# Antibody Fv variants against a Methanobacterium AsnC/Lrp protein

The target was the transcription regulator AsnC/Lrp ligand binding domain-containing protein from Methanobacterium.

Target sequence: MSSEEVKENIKLLQERFKSIADITVSYDRYDIIVYNYDEVEDISKFIKEETTIKSWTVLKTKVNPNTEFDWI

Starting Fv, numbered sequentially along its heavy (H:) and light (L:) chains: VH: QVQLVQSGAEVKKPGSSVKVSCKASGYNFRKHYISWVRQAPGQGLEWMGRILPGYEVTNYAQKFQGRVTITADKSTSTAYMELSSLRSEDTAVYYCARYRDGQKPSGGLDYWGQGTTVTVSS VL: QSVLTQPPSASGTPGQRVTISCSGSSSNIGSNFVNWYQQLPGTAPKLLIYDDNKRPRGVPDRFSGSKSGTSASLAISGLQSEDEADYYCAAFDNSLDATVFGGGIKLTVL

The predicted pose of the binder on its target:
């Protein structure tokens, strides 16, 4: 998966889903870090239908984005 | 100079818990995944789980789900692995190791702690 | 039984080239980078090769990695006595959502 393809996939997901705190990518694997699980089914459906992503997982963070400098 | 320094050896009774610490220095602790890997005497390496300290997100191997808890204290740059309901087969050397690539579990485990021997005996 | 398959042992003489194999599946080696670790007796593992074929700083160029399909290889040229160690392959497995290791191979240098 190309660097440009990875950047585009990250952008599409982050623009569409407010629950996404960050996305980390290792090879072809996407770790989708979320503040809550409200959108998980919608995220999974969007990935399958609208992106080239083949492998992902959704992980919930306990970090509060409004108080953590390094993550916002 | 990246360094991971682990807590000392432990002798535990079956049914108890152990908590091993891993003090990191020389890099941005918040931005690298840390894995815990164990090795029983005469055996191979066994991945237990990982944490990304900045987000405190964890993944556990299915074998350890429900018995292992991996945490991180960002203020002291220290990761912890706690294993509960210990059995004799949990006797092993426990390693922490960081992933080379920042904020990704990739690039291999480039720095390892010295290992912590945990012995479970009655 | 390890998810990645390695032969249990190998041997060679100083100066020879040895190739160490690692066999996996489409869910691990076929989809993800392979890393190799060297473990000297009584010590922690050391990263030897990352991302299939890259060497960390301080690893001599006589160590090389390669991958084809769902199999990976570690080659050691100019074999030296200090290369006597255990060698592990590792990769992430997408279906297990976990890092998996080979069973390790004990390399003896004669």
């Amino acid at each position: 998966m190309s660097s440009e393809e990875v950047k585009e996939n990250i952008k599409l997901l982050q623009e569409r889903f407010k629950s996404i705190a960050d996305i980390t990518v290792s090879y072809d694997r996407y770790d989708i870090i979320v503040y809550n699980y409200d959108e998980v089914e919608d995220i999974s459906k969007f990935i399958k239908e609208e992106t080239t992503i083949k492998s992902w997982t959704v992980l919930k963070t306990k970090v509060n984005p409004n108080t953590e400098f390094d993550w916002i | 100079q990246v360094q991971l320094v682990q807590s000392g050896a432990e002798v535990k009774k079956p049914g108890s818990s152990v908590k091993v610490s891993c003090k990191a220095s020389g890099y941005n602790f918040r931005k690298h995944y840390i894995s815990w890997v164990r090795q029983a005497p005469g055996q191979g390496l066994e991945w237990m789980g990982r944490i990304l300290p900045g987000y405190e997100v964890t993944n556990y191997a299915q074998k350890f789900q429900g018995r292992v808890t991996i945490t991180a204290d960002k203020s002291t740059s220290t990761a912890y692995m706690e294993l509960s309901s210990l059995r004799s087969e949990d006797t092993a050397v426990y390693y922490c190791a960081r992933y080379r690539d920042g904020q990704k579990p990739s690039g291999g485990l480039d720095y390892w702690g010295q290992g912590t021997t945990v012995t479970v005996s009655s | 039984q390890s998810v990645l398959t390695q032969p249990p042992s190998a041997s060679g003489t100083p100066g020879q080239r040895v190739t160490i194999s690692c066999s996996g599946s489409s869910s691990n080696i076929g989809s993800n980078f392979v890393n190799w670790y060297q473990q000297l007796p009584g010590t922690a593992p050391k990263l030897l090769i990352y991302d299939d074929n890259k060497r960390p700083r301080g690893v001599p160029d006589r160590f090389s990695g390669s991958k084809s399909g769902t199999s990976a290889s570690l080659a050691i040229s100019g074999l030296q006595s200090e290369d006597e160690a255990d060698y592990y392959c590792a990769a992430f497995d997408n279906s297990l959502d976990a890092t998996v290791f080979g069973g390790g191979i004990k390399l003896t240098v004669l």

All structures and binding effects described here were calculated, and only experiments could confirm them.

## Trial 1: H:L52A

H:L52A, in CDR-H2, was predicted to be neutral, so the starting design remained the running best. H:Leu52 had only grazed the target's Ile33, and alanine made no lasting contact. A hydrogen bond from H:Tyr33 to target Asp31 and the packing of H:Ser106 against target Ser26 also disappeared, suggesting that neither was essential.

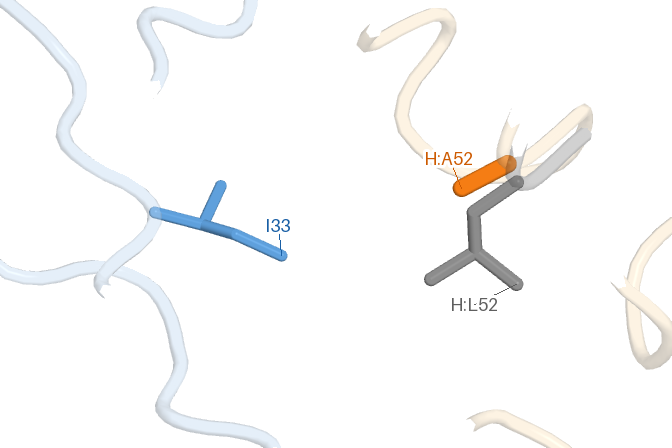
H:L52A beside target Ile33, with the old side chain in gray, the new one in orange and the target in blue. Throughout, dashed lines are the polar contacts of just the one model drawn; only those that persist from model to model count as bonds in the text.

## Trial 2: H:K104D

The CDR-H3 mutation H:K104D was expected to reduce affinity and was not kept. H:Lys104 had rested against target Val25, whereas the aspartate variant could not be placed reliably. Aspartate both reverses the charge and removes most of lysine's hydrocarbon stem, and either change could have mattered.

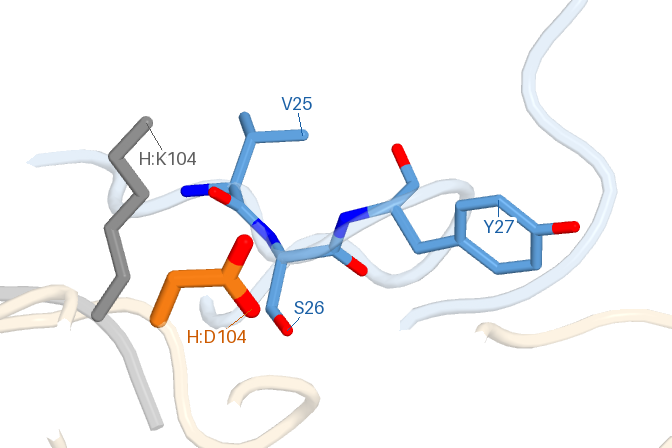
H:K104D, laid onto the earlier design's pose, with target Val25, Ser26 and Tyr27.

## Trial 3: L:D97M

With L:D97M in CDR-L3, predicted affinity hardly moved, and the aspartate stayed. Methionine gave up the salt bridge to target Arg29 and leaned on target Thr57 instead. Salt bridges from H:Arg30 to target Glu68 and Asp70, and from H:Lys74 to Glu68, were also lost. Such ion pairs may have contributed little overall, or the new packing may have compensated.

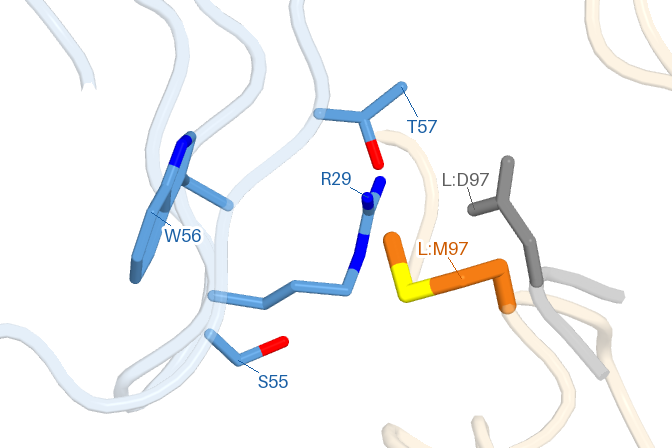
L:D97M near target Arg29, Ser55, Trp56 and Thr57.

## Trial 4: H:L52V

The H:L52V variant was predicted to bind far worse and was discarded. Where leucine had brushed target Ile33, valine yielded no dependable complex. Since alanine was tolerated, losing that faint contact is an unlikely cause. Valine branches next to the backbone and may have disturbed the shape of CDR-H2.

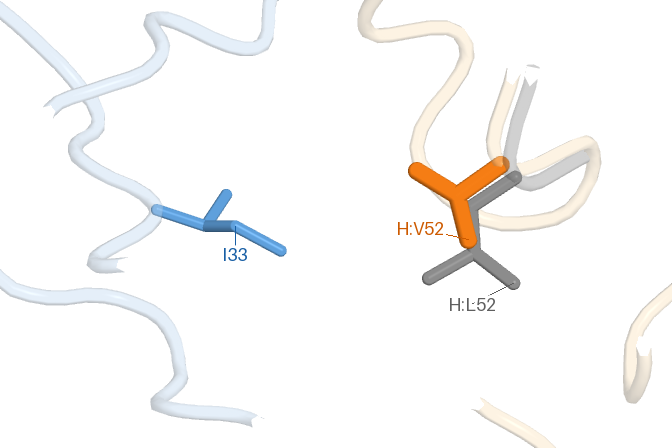
H:L52V next to target Ile33.

## Trial 5: H:K104N

Predicted affinity decreased with H:K104N, so lysine was retained. As with aspartate, the binding geometry became uncertain. Asparagine is uncharged, so an added negative charge cannot explain both results. The position more plausibly needed lysine's reach toward target Val25, its positive charge, or both.

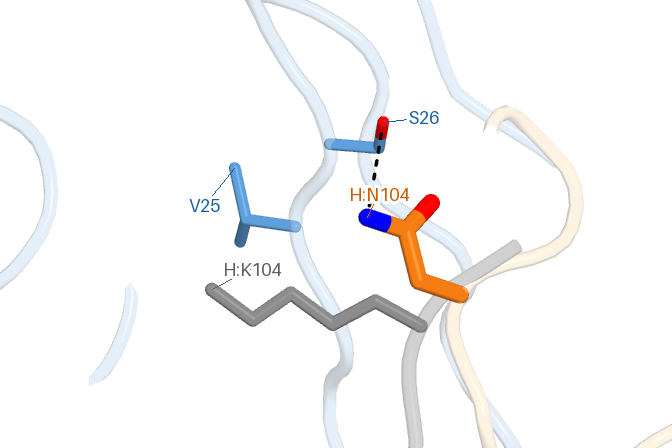
H:K104N alongside target Val25 and Ser26.

## Trial 6: H:Y55H

H:Y55H, in CDR-H2, was predicted to be deleterious and was dropped. H:Tyr55 had hydrogen-bonded to target Asp22, made a backbone hydrogen bond with target Thr61, and nestled among the target's Asp22, Ile33, Thr61 and Trp71. Histidine gave no trustworthy arrangement. Its smaller, more polar ring probably could not cover that surface while also reaching Asp22.

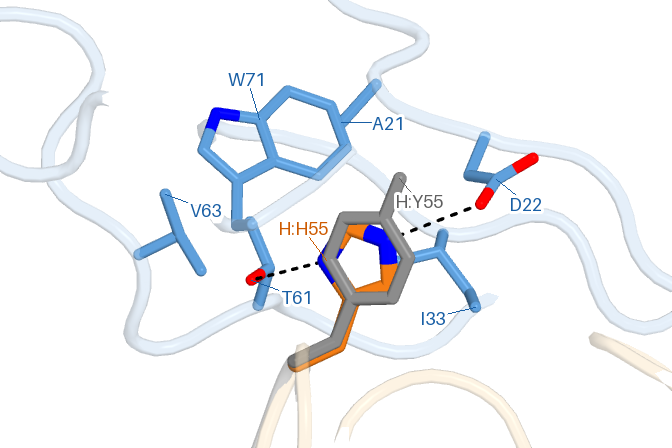
H:Y55H among target Asp22, Ile33, Thr61 and Trp71.

## Trial 7: L:N32H

By the model, L:N32H in CDR-L1 left the Fv about as likely to bind, and it was not adopted. Histidine packed against target Tyr27, which asparagine had scarcely reached. H:Leu52 gained contact with target Trp71, and H:Ser106 exchanged packing for a hydrogen bond at target Ser26. However, L:Asp97 approached the like-charged target Asp31, and H:Arg30 lost its salt bridge to target Asp70. These changes may have cancelled out.

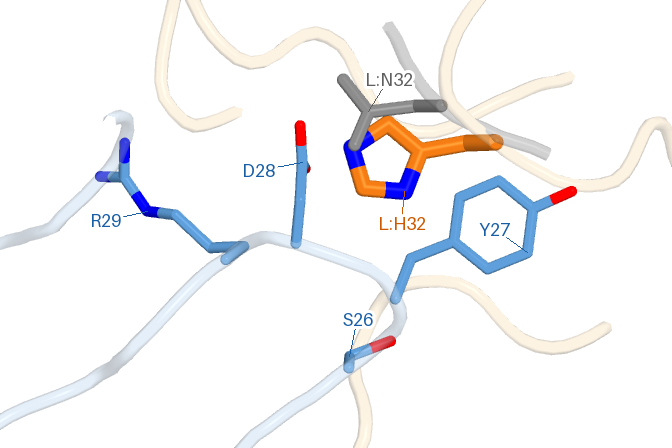
L:N32H with target Ser26, Tyr27, Asp28 and Arg29.

## Trial 8: H:Y55I

H:Y55I was expected to reduce affinity sharply, leaving the start as the running best. No reliable complex emerged. Isoleucine is hydrophobic but has neither tyrosine's flat ring nor a hydroxyl to offer target Asp22. Its larger penalty compared with histidine suggests that an aromatic shape mattered here.

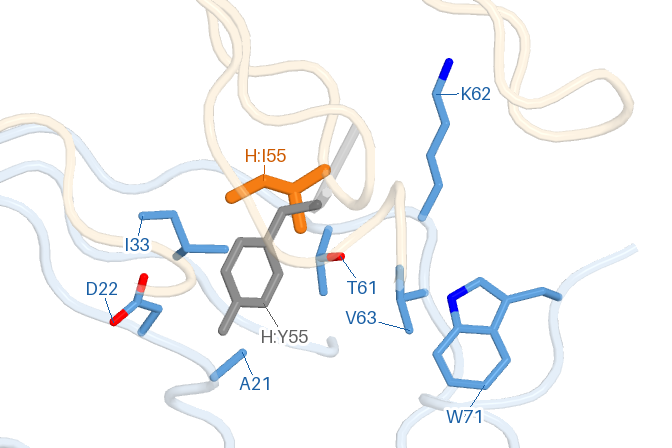
H:Y55I surrounded by target Asp22, Ile33, Thr61, Val63 and Trp71.

## Trial 9: L:N32S

L:N32S was predicted to be beneficial, and this variant became the running best. Serine, like asparagine, only skimmed target Tyr27, while H:Ser106 ceased packing against target Ser26. These contacts do not explain the gain.

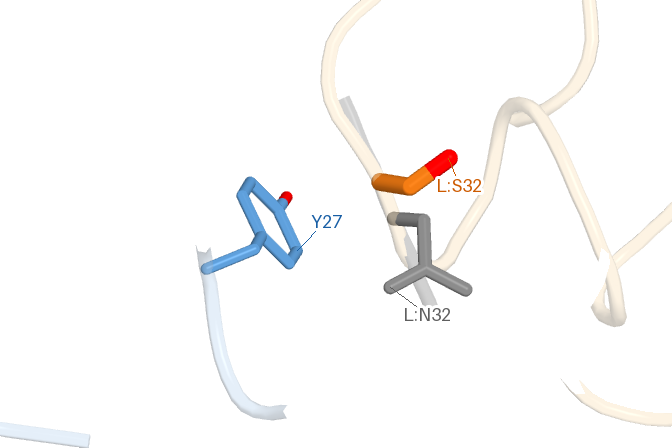
L:N32S beside target Tyr27.

## Trial 10: H:Y33W

Predicted affinity increased with H:Y33W in CDR-H1, which was carried forward with L:N32S. In the preceding running best, H:Tyr33 had made only marginal contact with target Asp31 and Leu59. Tryptophan settled against Leu59, and its broader ring probably covered that hydrophobic side chain better. Elsewhere, H:Tyr55 picked up target Pro65, although H:Arg50 came close to the similarly charged target Arg29.

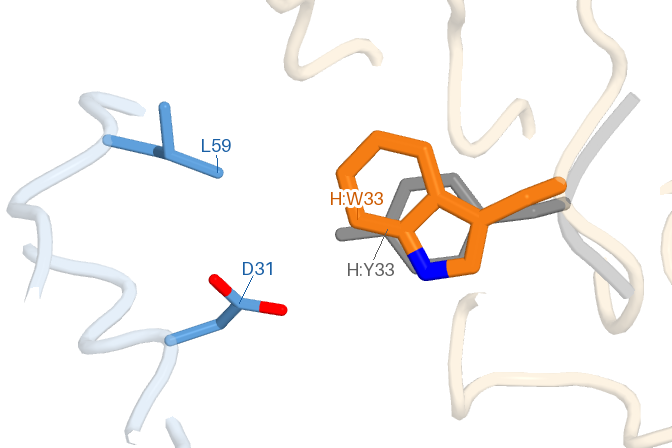
H:Y33W with target Asp31 and Leu59.

## Trial 11: L:F33Y

The CDR-L1 mutation L:F33Y was expected to leave affinity essentially unchanged, and phenylalanine remained. Both rings lay against target Tyr27, with no new hydrogen bond to the target from the added hydroxyl. H:Arg30 lost its salt bridge to target Glu68 at no evident cost.

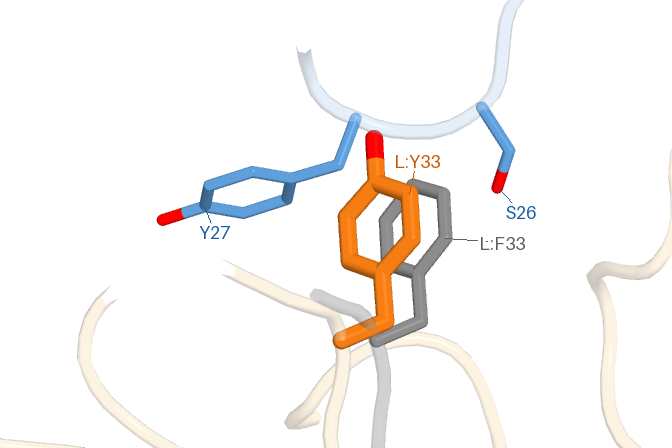
L:F33Y near target Ser26 and Tyr27.

## Trial 12: H:S106Y

H:S106Y in CDR-H3 made the Fv less likely to bind, by the model, and was set aside. Serine had lightly touched target Ser26, whereas tyrosine pressed against the target's Ser26, Arg29 and Asp31 and hydrogen-bonded to Asp31. H:Tyr55 meanwhile lost target Pro65. The added contacts may not have repaid the cost of stripping water from charged groups or accommodating a bulky ring.

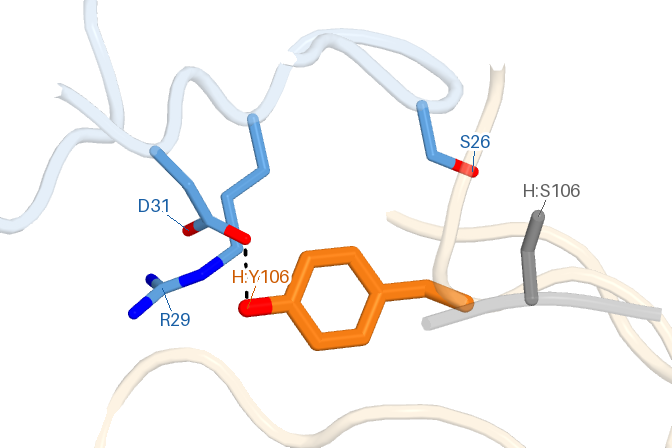
H:S106Y with target Ser26, Arg29 and Asp31.

## Trial 13: H:R30K

H:R30K, in CDR-H1, was predicted to be neutral, and the running best stood. Arginine had formed a salt bridge with target Glu68 and a hydrogen bond to the backbone of target Phe69. Lysine made both kinds of interaction with target Asp70 instead, and kept the packing against target Trp71. The target's acidic tail apparently accepted either long, positive side chain.

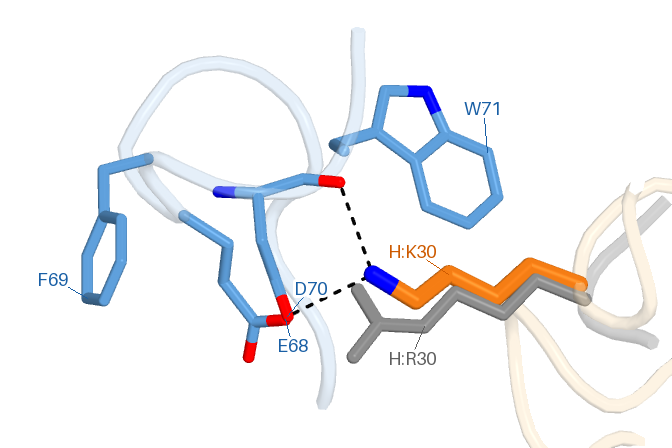
H:R30K beside target Glu68, Phe69, Asp70 and Trp71.

## Trial 14: L:F92G

The CDR-L3 mutation L:F92G was expected to enhance affinity and joined the running best. Phenylalanine had lain against target Arg29, and glycine made no stable contact. Instead, L:Asn94 gained packing and a backbone hydrogen bond with Arg29, and H:Lys104 hydrogen-bonded to the backbone of target Val25.

The close approach of H:Arg50 to target Arg29 disappeared, as did the contacts of H:Arg30 with target Glu68 and of H:Tyr55 with target Pro65. Removing the ring may have let the loops settle more comfortably around the target's arginine.

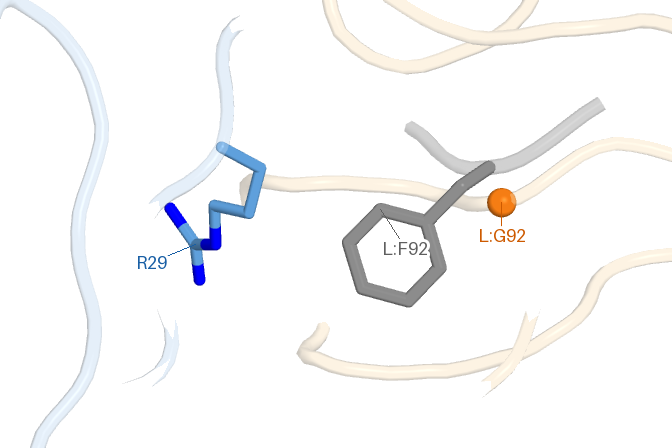
L:F92G next to target Arg29.

## Trial 15: H:N59Y

With H:N59Y in CDR-H2, the Fv was predicted to bind worse, so asparagine stayed. It had only just reached target Leu59, whereas tyrosine contacted the target's Asp31, Thr57 and Leu59 and hydrogen-bonded to Asp31. However, H:Trp33 lost its packing against Leu59, and H:Lys104 and H:Ser106 lost their hydrogen bonds to target Val25 and Ser26, respectively. The new ring seems to have displaced more useful interactions than it supplied.

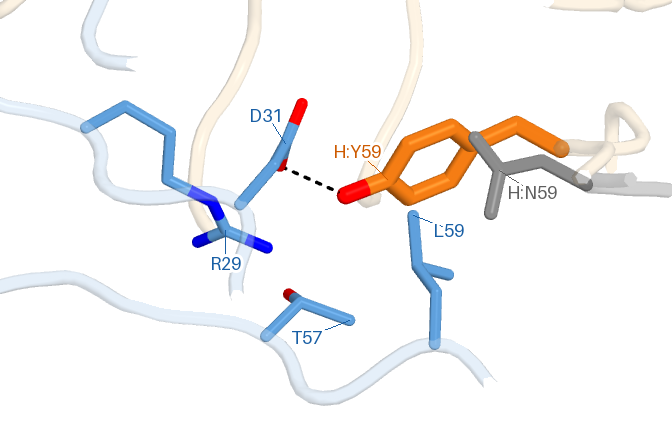
H:N59Y among target Arg29, Asp31, Thr57 and Leu59.

## Trial 16: L:S32N

Predicted affinity decreased on restoring asparagine with L:S32N, and serine was kept. Both residues made only glancing contact with target Tyr27. The preference for serine therefore held in the presence of H:Y33W/L:F92G, still without an explanation from the contacts.

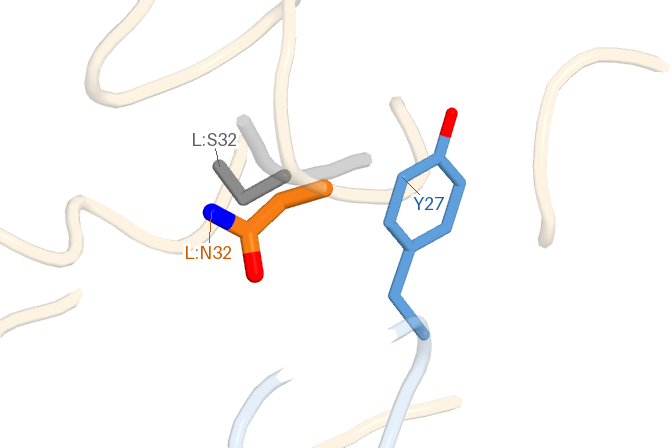
L:S32N alongside target Tyr27.

## Trial 17: H:Y55I

Repeated on the current running best, H:Y55I was predicted to be strongly deleterious and was rejected. Tyrosine had retained its hydrogen bonds and packing with target Asp22 and Thr61, along with its contact with target Ile33. The isoleucine variant again had no well-defined binding mode, suggesting that gains elsewhere had not made this anchor dispensable.

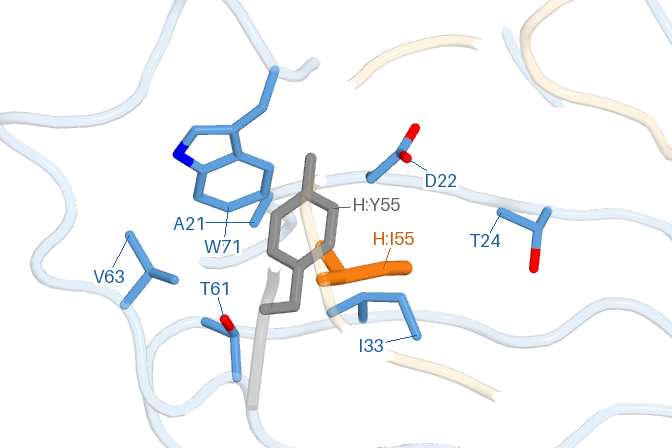
H:Y55I with target Asp22, Thr24, Ile33, Thr61 and Trp71.

## The overall best and what the predictions favored

The best design carried H:Y33W/L:N32S/L:F92G and was predicted to bind far better than the start, with a confidently modelled interface.

Final Fv: VH: QVQLVQSGAEVKKPGSSVKVSCKASGYNFRKHWISWVRQAPGQGLEWMGRILPGYEVTNYAQKFQGRVTITADKSTSTAYMELSSLRSEDTAVYYCARYRDGQKPSGGLDYWGQGTTVTVSS VL: QSVLTQPPSASGTPGQRVTISCSGSSSNIGSSFVNWYQQLPGTAPKLLIYDDNKRPRGVPDRFSGSKSGTSASLAISGLQSEDEADYYCAAGDNSLDATVFGGGIKLTVL

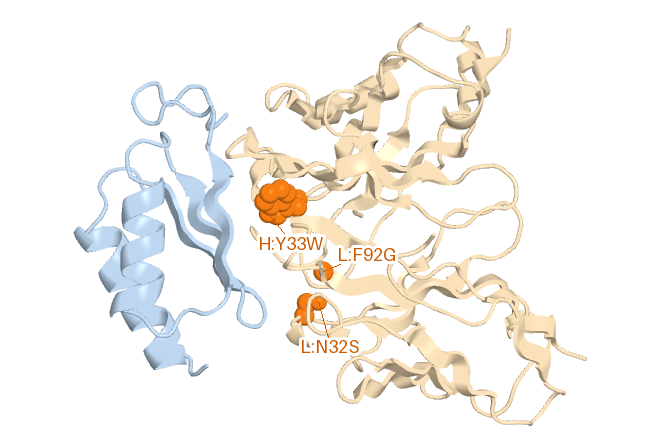
The whole final complex, with the target in pale blue, the binder in pale orange and the side chains that differ from the start as orange spheres.

Against the target's strands, the predictions favored aromatic and hydrophobic side chains. H:Tyr55 was the clearest requirement, combining packing against target Ile33 and Thr61 with a hydrogen bond to target Asp22. Tryptophan was preferred at H:33, against target Leu59. H:Val57 covered the same patch, although it was never varied.

Along the target's Val25 to Arg29, they favored a long, positive lysine at H:104, a small serine at H:106 and glycine at L:92, with L:Asn94 engaging Arg29. Either phenylalanine or tyrosine served at L:33 against target Tyr27, and serine did best at L:32. L:Asp97 paired with target Arg29, but methionine was tolerated there. At the target's acidic tail, arginine or lysine suited H:30, accompanied by a salt bridge from framework H:Lys74.

The predictions argued against histidine or isoleucine at H:55, valine at H:52, short polar residues at H:104, and tyrosine at H:59 or H:106. Those last two added contacts yet lowered predicted affinity, so a larger side chain is best judged by its effect on the whole interface.